# Fitting a nanobody to a Clostridium transcriptional regulator

A tryptophan stands out on one helix of this target, a two-component transcriptional regulator from Clostridium. A phenylalanine sits about a turn away, and a nearby stretch of strand and loop mixes greasy side chains with acidic ones.

The target sequence, which may be a single domain of the protein: MVVERVDESIIEDEVWKYKNIKIDFSTYTFWVDDIGDELTHLNIELLKLFLSSKGKVLTREIIKERIWGEERLINDRNVDFQVWLLRKKLGLTKSELISIRSVGYKLNLRVQ

The starting binder, a nanobody (VHH): QVQLQESGGGLVQAGGSLRLSCAASGRTSNILTRGWFRKAPGKEREFVAAIALEDGITYYADSVKGRFAFSRDNAKNTVYLQMNSLKPEDTAVYYCVAWVLVRGSSGRPVLKQYWGQGTQVTVSS

Structure prediction before any mutation:
């Protein structure tokens, strides 16, 4: 069992927990309080990318390359839409999944 | 709770057109966005198109941009996907989706998604 902490988040046995959010990466499911739902493969990969980046700013170009690869079958508006969806589905605040105007996004998980 | 009913799928020759419809019923007042995904055999579900209902801004996957057009009829709680210049690689089951704002016990707003049952689109060469 490997436990790695990123701020107050924990990944253990393919389960990520942060405050009242729980995600099971093996089943593509999440819960916020009593609300459970599914995540798409895109949602999961995008979240993993932000988690692995440890709070660094990810430009839209980096996000496109890492999620969709070198051929980049997606534009900036679609990146913005997918980030918006992820934030809203998990109930993350704009102070947690932060938009950096004209650059990209960063994930800053808070202790409180 | 939201129920979604798709229609309009079928078999069409390459270069042809189809119009998909998705009617929403139930508790529709908190729907923030409507969209379409598709799943081809052996592939994962792929985003196709969406519309944010507040401002009407539409989003398209690059593979369909310029060929597919999203529209809506608010009186009927229905969204449409006009699919033109269809190609064999567009063959898939198309699912409509609604993203609905809900609140859990903590009061934190989250977006829950509801899916239709899917409609088959087959594009033959």
């Amino acid at each position: 069992m490997v436990v790695e902490r990123v701020d107050e988040s924990i990944i253990e046995d393919e389960v990520w927990k942060y405050k009242n959010i729980k995600i099971d990466f093996s089943t593509y499911t999440f819960w916020v309080d009593d609300i459970g739902d599914e995540l798409t493969h895109l949602n999961i990969e995008l979240l993993k990318l932000f988690l692995s980046s440890k709070g660094k700013v990810l430009t839209r170009e980096i996000i496109k390359e890492r999620i969709w690869g070198e051929e980049r079958l997606i534009n900036d508006r679609n990146v913005d839409f997918q980030v918006w969806l992820l934030r809203k589905k998990l109930g993350l605040t704009k102070s947690e999944l932060i938009s950096i105007r004209s650059v990209g996004y960063k994930l800053n998980l808070r202790v409180q | 709770q939201v129920q979604l009913q798709e229609s309009g799928g079928g078999l069409v020759q390459a270069g042809g057109s189809l119009r998909l419809s998705c009617a929403a019923s139930g508790r529709t007042s908190n729907i923030l966005t409507r969209g379409w995904f598709r799943k081809a055999p052996g592939k994962e579900r792929e985003f196709v198109a969406a519309i944010a209902l507040e401002d009407g801004i539409t989003y398209y996957a690059d593979s369909v941009k310029g060929r597919f057009a999203f529209s809506r009829d608010n009186a009927k709680n229905t969204v449409y996907l006009q699919m033109n210049s269809l190609k064999p690689e567009d063959t898939a089951v198309y699912y409509c989706v609604a993203w609905v704002l809900v609140r859990g016990s903590s009061g934190r707003p989250v977006l829950k998604q509801y899916w239709g049952q899917g409609t088959q689109v087959t594009v033959s060469s």

Numbering runs sequentially along each chain and follows no antibody scheme. All structures and binding effects here are computed rather than measured, and may be mistaken.

In the starting model, the tryptophan, target W84, meets binder T33 and L111, while target F81 lies against binder F47, A50, Y59 and W99. The binder's long CDR3 loop follows the target from V32 to E38 and also reaches its K88 and K89. Each step applies one or more substitutions, chosen by a script, to the running best.

## Step 1: G104R

Predicted binding to the target under G104R is severely impaired. The original CDR3 glycine only grazes target D33, D34 and I35, and with arginine the complex cannot be modelled reliably. A positive charge beside aspartates looks attractive, but the long side chain may not fit here. The starting design remains the running best.

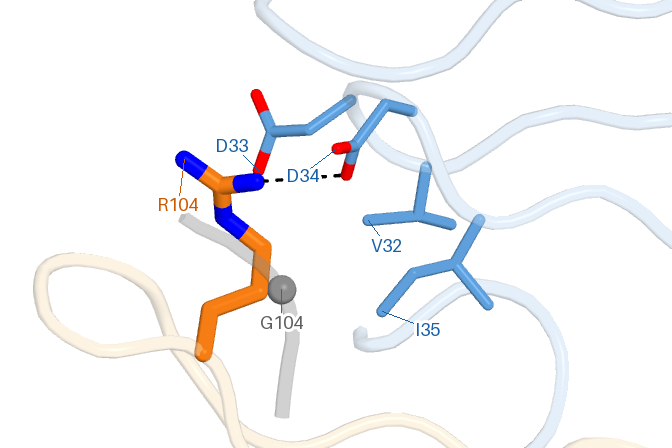
G104R beside target V32, D33, D34 and I35, with the old side chain in gray, the new one in orange and target residues in blue. Throughout, dashed lines are the polar contacts of just the one model drawn; the text counts only contacts that most of the models share.

## Step 2: A52K

The A52K variant is set against the running best, and its predicted binding is superior. Alanine at this CDR2 position has no lasting contact with the target. Lysine reaches target W84, although binder L111 loses touch with that ring. Lysine's long hydrocarbon stem and charged tip both suit an aromatic face, which may explain the gain. A52K is carried forward.

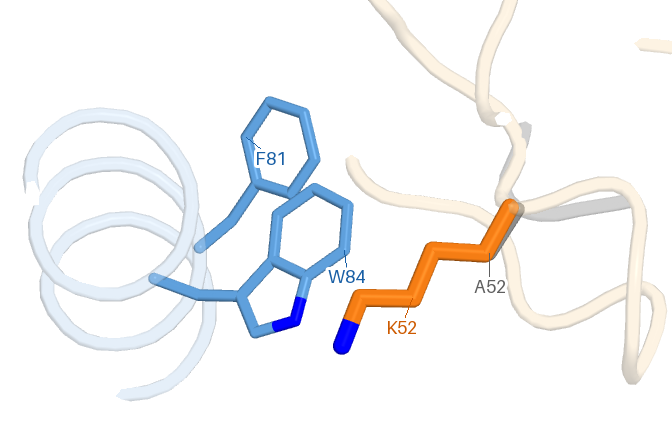
A52K with target F81 and W84.

## Step 3: R108W

With R108W, the binder is predicted to perform like the running best. This CDR3 arginine rests against target V32 and G91 and hydrogen-bonds to N20 and the G91 backbone, but it sits near the like charge of target K19.

Tryptophan spreads across target K19, N20, I21, V32 and G91 and bonds to the L90 backbone. Binder V110 also reaches target F30, and binder L111 gains a backbone hydrogen bond with target K89. The extra contact may merely offset the arginine's lost bonds. The arginine stays.

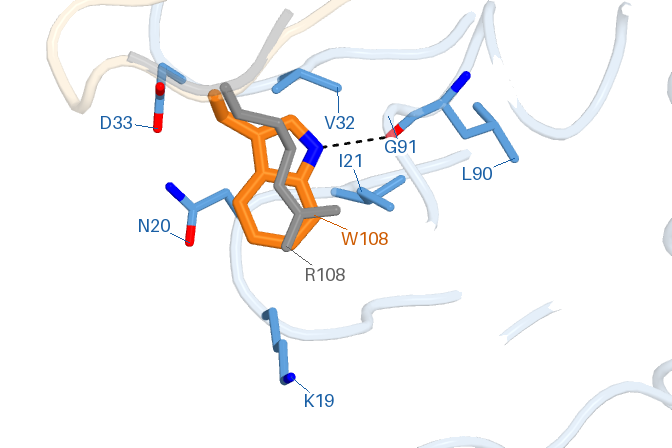
R108W among target K19, N20, I21, V32, L90 and G91.

## Step 4: G104T

Modelled binding under G104T is improved. Where glycine only brushes the target, threonine settles against its V32, D33 and I35 and hydrogen-bonds to D33. Binder S105 now leans on target D34, and binder L111 regains target W84. In exchange, binder S105 and S106 lose their backbone bonds to target D33, and S106 its bond to target N20.

Threonine's methyl and hydroxyl plausibly match this partly greasy, partly acidic patch, without the bulk of arginine. G104T joins the running best.

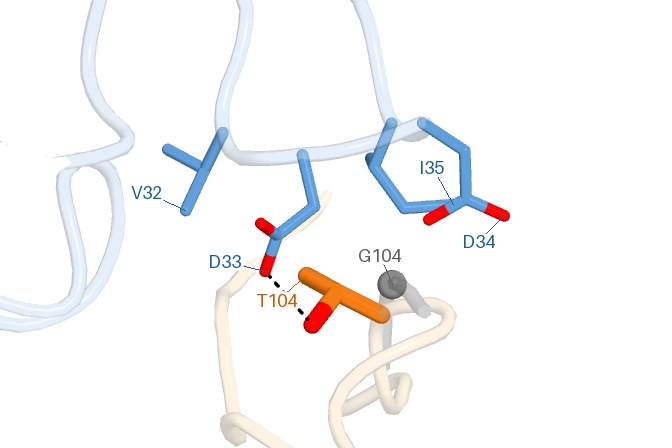
G104T with target V32, D33, D34 and I35.

## Step 5: Y59L+L111Y

Set against the running best, Y59L+L111Y shows inferior predicted binding. In CDR2, leucine keeps the tyrosine's contact with target F81 but gives up R77. In CDR3, the new tyrosine meets target W84, K88 and K89 as leucine did, and retains the backbone bond to K88. Either the lost contact or the added bulk could be responsible, and neither substitution is kept.

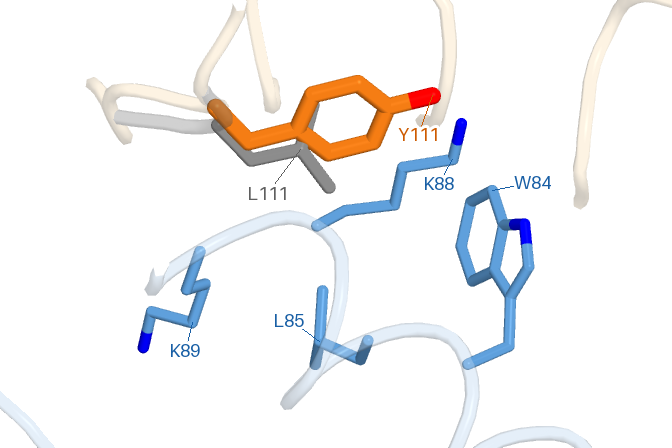
L111Y with target W84, L85, K88 and K89.

## Step 6: I57S+V110I

With I57S+V110I, the binder is predicted to outperform the running best. Position 57 in CDR2 only skims target R77, before and after. Position 110 in CDR3 stays against target V32 and I35. Elsewhere, binder R108 gains contact with target V32, while binder L111 leaves target W84.

Isoleucine may fill the hydrophobic patch more snugly, and serine may suit a largely exposed position, but their contributions cannot be separated. Both are carried forward.

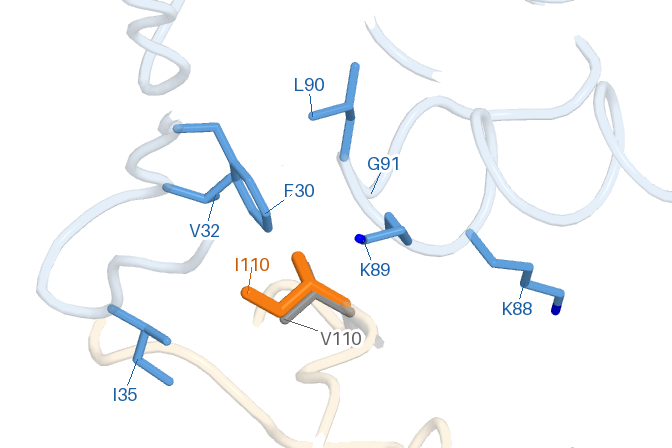
V110I with target F30, V32, I35 and K88 through G91.

## Step 7: S105R

Computed binding under S105R is preserved. This CDR3 serine hydrogen-bonds to target D34 through both backbone and side chain. Arginine keeps the backbone bond and lies along target D33 and D34, but forms no salt bridge. Broader contact seems to balance the lost hydroxyl bond, and the serine stays.

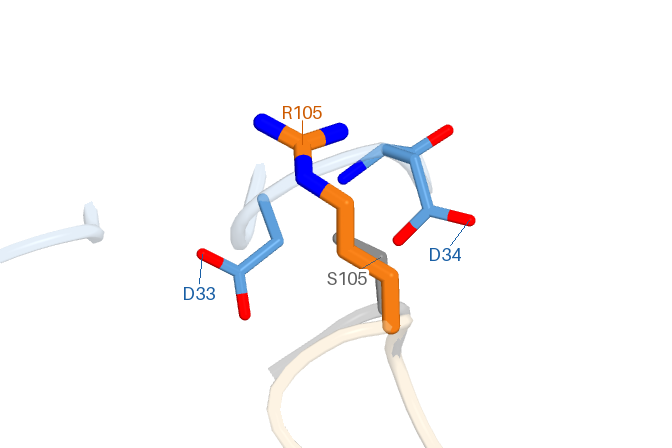
S105R beside target D33 and D34.

## Step 8: W99Y

The W99Y variant is indistinguishable from the running best in predicted binding. The CDR3 tryptophan rests on target L85, and tyrosine touches both L85 and K89. Binder T33 shifts from target W84 to F81, and binder E44 meets target H41. Either aromatic ring appears adequate, and the running best is unchanged.

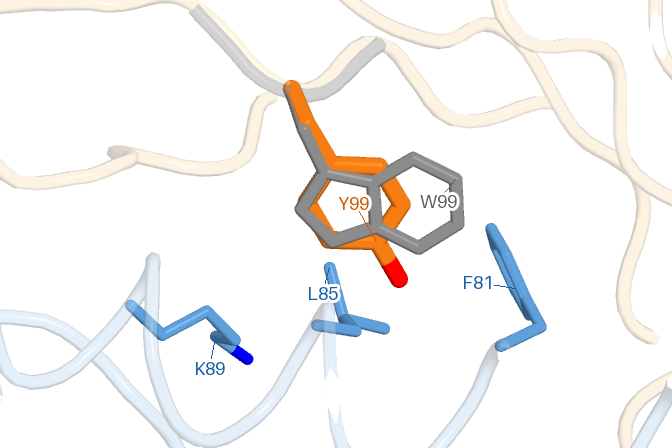
W99Y with target F81, L85 and K89.

## Step 9: R34I

With R34I, the binder is expected to perform like the running best. Neither side chain at this CDR1 position makes a persistent contact with the target, which probably explains why removing a charge matters so little. Binder T33 again trades target W84 for F81. The substitution is not kept.

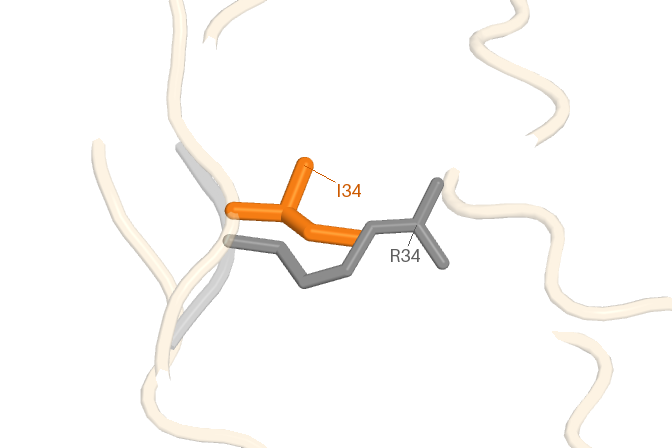
R34I, with no target residue close enough to draw.

## Step 10: R103L

Predicted binding under R103L is preserved. Arginine and leucine alike make only glancing contact with target I35. Although it adjoins binder T104, this CDR3 position seems to contribute little through its side chain. The arginine remains.

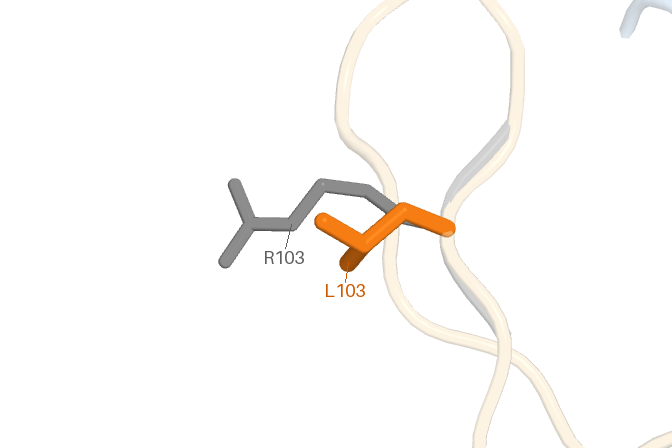
R103L, with no target residue in drawing range.

## Step 11: T104L+S105E

Compared with the running best, T104L+S105E has inferior computed binding. Leucine still covers target V32, D33 and I35 but cannot make threonine's hydrogen bond to D33. Glutamate loses the serine's whole hold on target D34.

The effects spread along CDR3. Binder V102 leaves target I35, binder K112 loses its bond to the target G36 backbone, and binder R108 leaves target V32 and approaches the like charge of K19. Repulsion between glutamate and the target's aspartates is a plausible cause, though leucine may share the blame. Both substitutions are dropped.

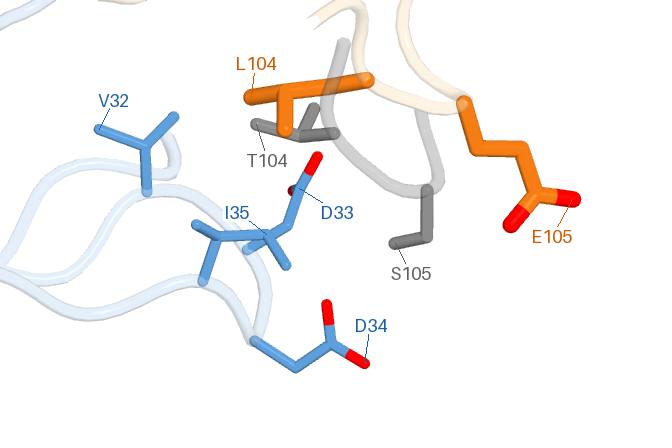
T104L+S105E with target V32, D33, D34 and I35.

## Step 12: Y59S

With Y59S, the binder is predicted to match the running best. Serine still touches target F81 but no longer R77, and the backbone bond from binder T58 to R77 disappears too. The tyrosine stays, yet its ring looks dispensable. This hints that L111Y was the costly part of step 5, although neither substitution there is tested alone.

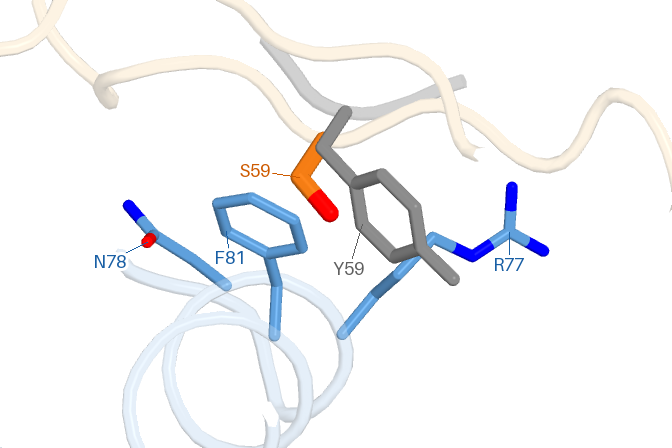
Y59S with target R77, N78 and F81.

## Step 13: T33V+W99Y

Modelled binding under T33V+W99Y is preserved. In CDR1, valine keeps threonine's contact with target W84 and adds F81. As in step 8, tyrosine touches target K89 as well as L85, and binder E44 meets target H41. The added contacts bring no evident benefit, and the pair is left behind.

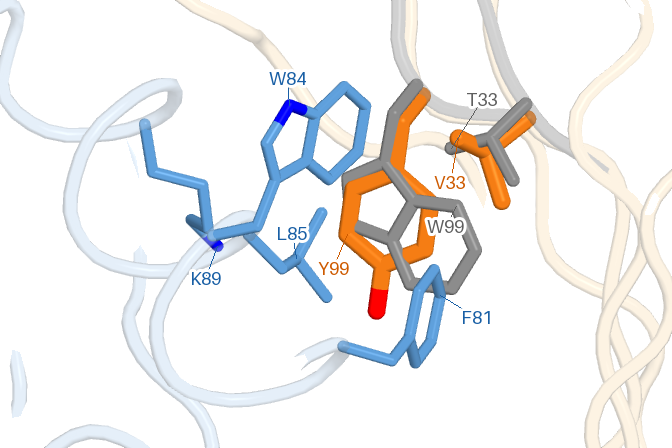
T33V+W99Y with target F81, W84, L85 and K89.

## Step 14: L32E+R103L

The L32E+R103L variant is set against the running best, and its predicted binding is indistinguishable. Leucine 32 in CDR1 has no stable partner, whereas glutamate forms a salt bridge with target K88. Position 103 still just brushes target I35. Binder T33 moves from target W84 to F81, while binder I110 and L111 pick up target K89 and W84, respectively.

Surface salt bridges often barely repay the cost of shedding water, which may be the case here. Neither substitution is kept.

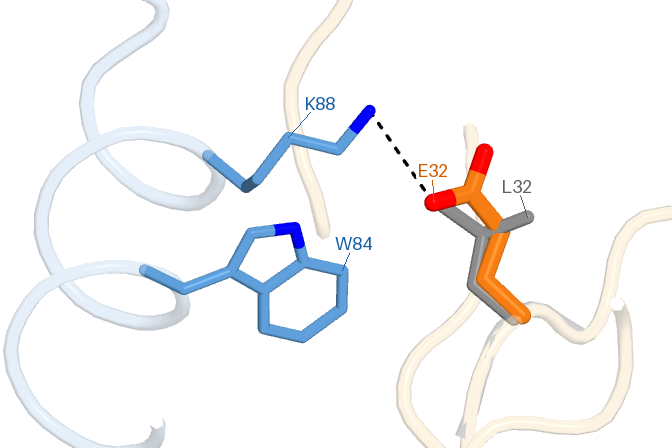
L32E with target W84 and K88.

## Step 15: T58V

With T58V, the binder performs like the running best in the prediction. This CDR2 residue hydrogen-bonds to target R77 through its backbone, so valine keeps the bond despite lacking a hydroxyl. Binder W99 also gains contact with target K89. The threonine stays.

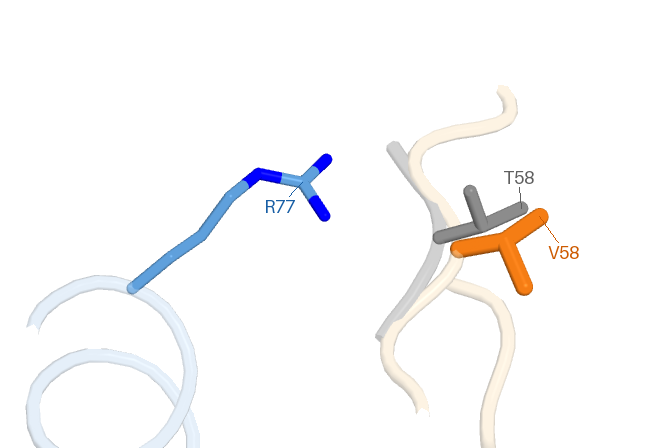
T58V beside target R77.

## Step 16: T58I

Computed binding under T58I is preserved. The backbone bond to target R77 survives the larger side chain. Threonine, valine and isoleucine all branch next to the backbone and may support the same local shape. The running best is unchanged.

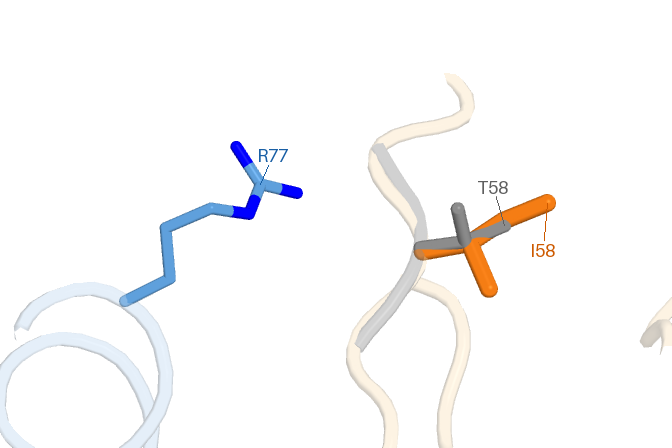
T58I beside target R77.

## Step 17: P109D

Against the running best, P109D shows indistinguishable predicted binding. Proline and aspartate both sit at the fringe of target K88 and G91, and the new charge forms no salt bridge. Binder I110 gains contact with target K89. CDR3 apparently does not depend on proline's rigidity here, but the substitution is not adopted.

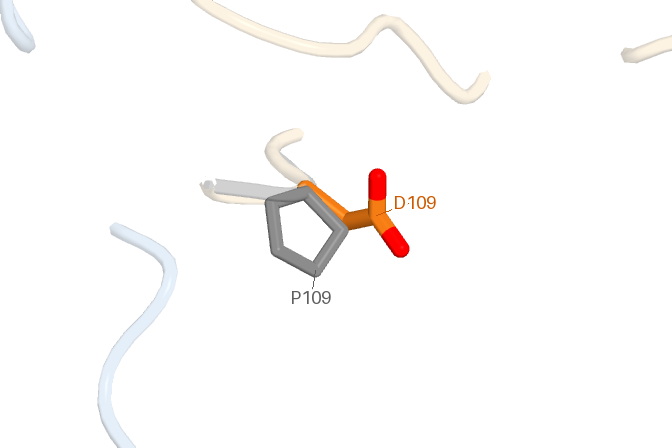
P109D, with no target residue near enough to show.

## Step 18: R108L

With R108L, the binder is predicted to perform like the running best. Arginine's hydrogen bonds to target N20 and the G91 backbone vanish, and leucine only skims V32 and D33. Meanwhile, binder T33, E44 and L111 gain contact with target F81, H41 and W84, respectively. These may compensate, or the arginine's bonds may be worth little, which would also fit R108W. The arginine stays.

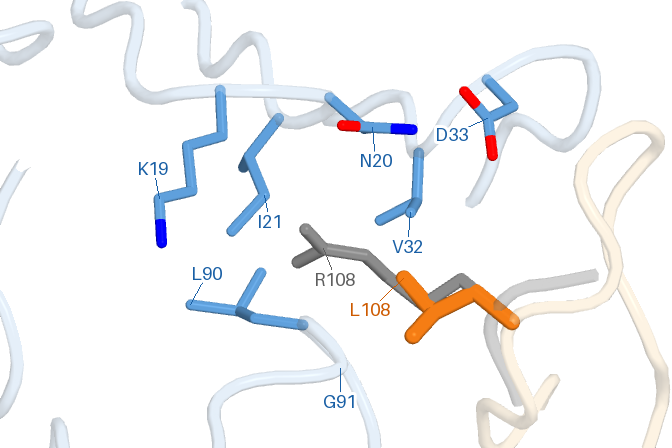
R108L among target K19, N20, V32, D33 and G91.

## The best design

The best design comes from step 6 and carries A52K+I57S+G104T+V110I. Its predicted binding is far better than that of the start, and its interface is modelled with confidence.

Its sequence: QVQLQESGGGLVQAGGSLRLSCAASGRTSNILTRGWFRKAPGKEREFVAAIKLEDGSTYYADSVKGRFAFSRDNAKNTVYLQMNSLKPEDTAVYYCVAWVLVRTSSGRPILKQYWGQGTQVTVSS

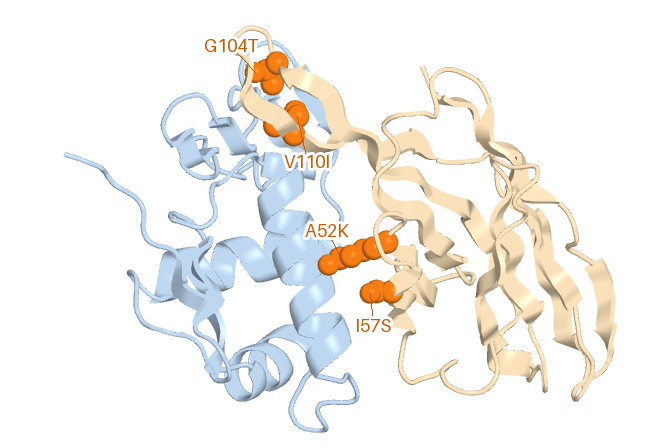
The whole final complex, with the target in pale blue, the binder in pale orange and the side chains that differ from the start as orange spheres.

## What this target wants from a binder

On the target's helix, the predictions favor covering F81, W84 and L85. Lysine at binder position 52 does better than alanine and reaches both aromatic rings in the final model. Binder T33, F47, A50 and Y59 surround those rings, while either tryptophan or tyrosine at binder position 99 serves against target L85.

Along target V32 to I35, the predictions favor a compact residue that can both make close contact and hydrogen-bond, as threonine does at binder position 104. Serine or arginine at binder position 105 keeps the backbone bond to target D34. A branched hydrophobic residue at binder position 110 covers target V32 and I35, with isoleucine favored in combination with binder S57. Binder L111, K112 and Q113 add hydrogen bonds, largely to the target's backbone.

The predictions argue against arginine at binder position 104, and against the pairs T104L+S105E and Y59L+L111Y. The substitutions tried at binder positions 32, 33, 34, 58, 103, 108 and 109 make little difference, even when they add a salt bridge or wider contact. A close fit against the aromatic helix face and the neighboring strand and loop appears to matter more to predicted binding than simply supplying opposite charges.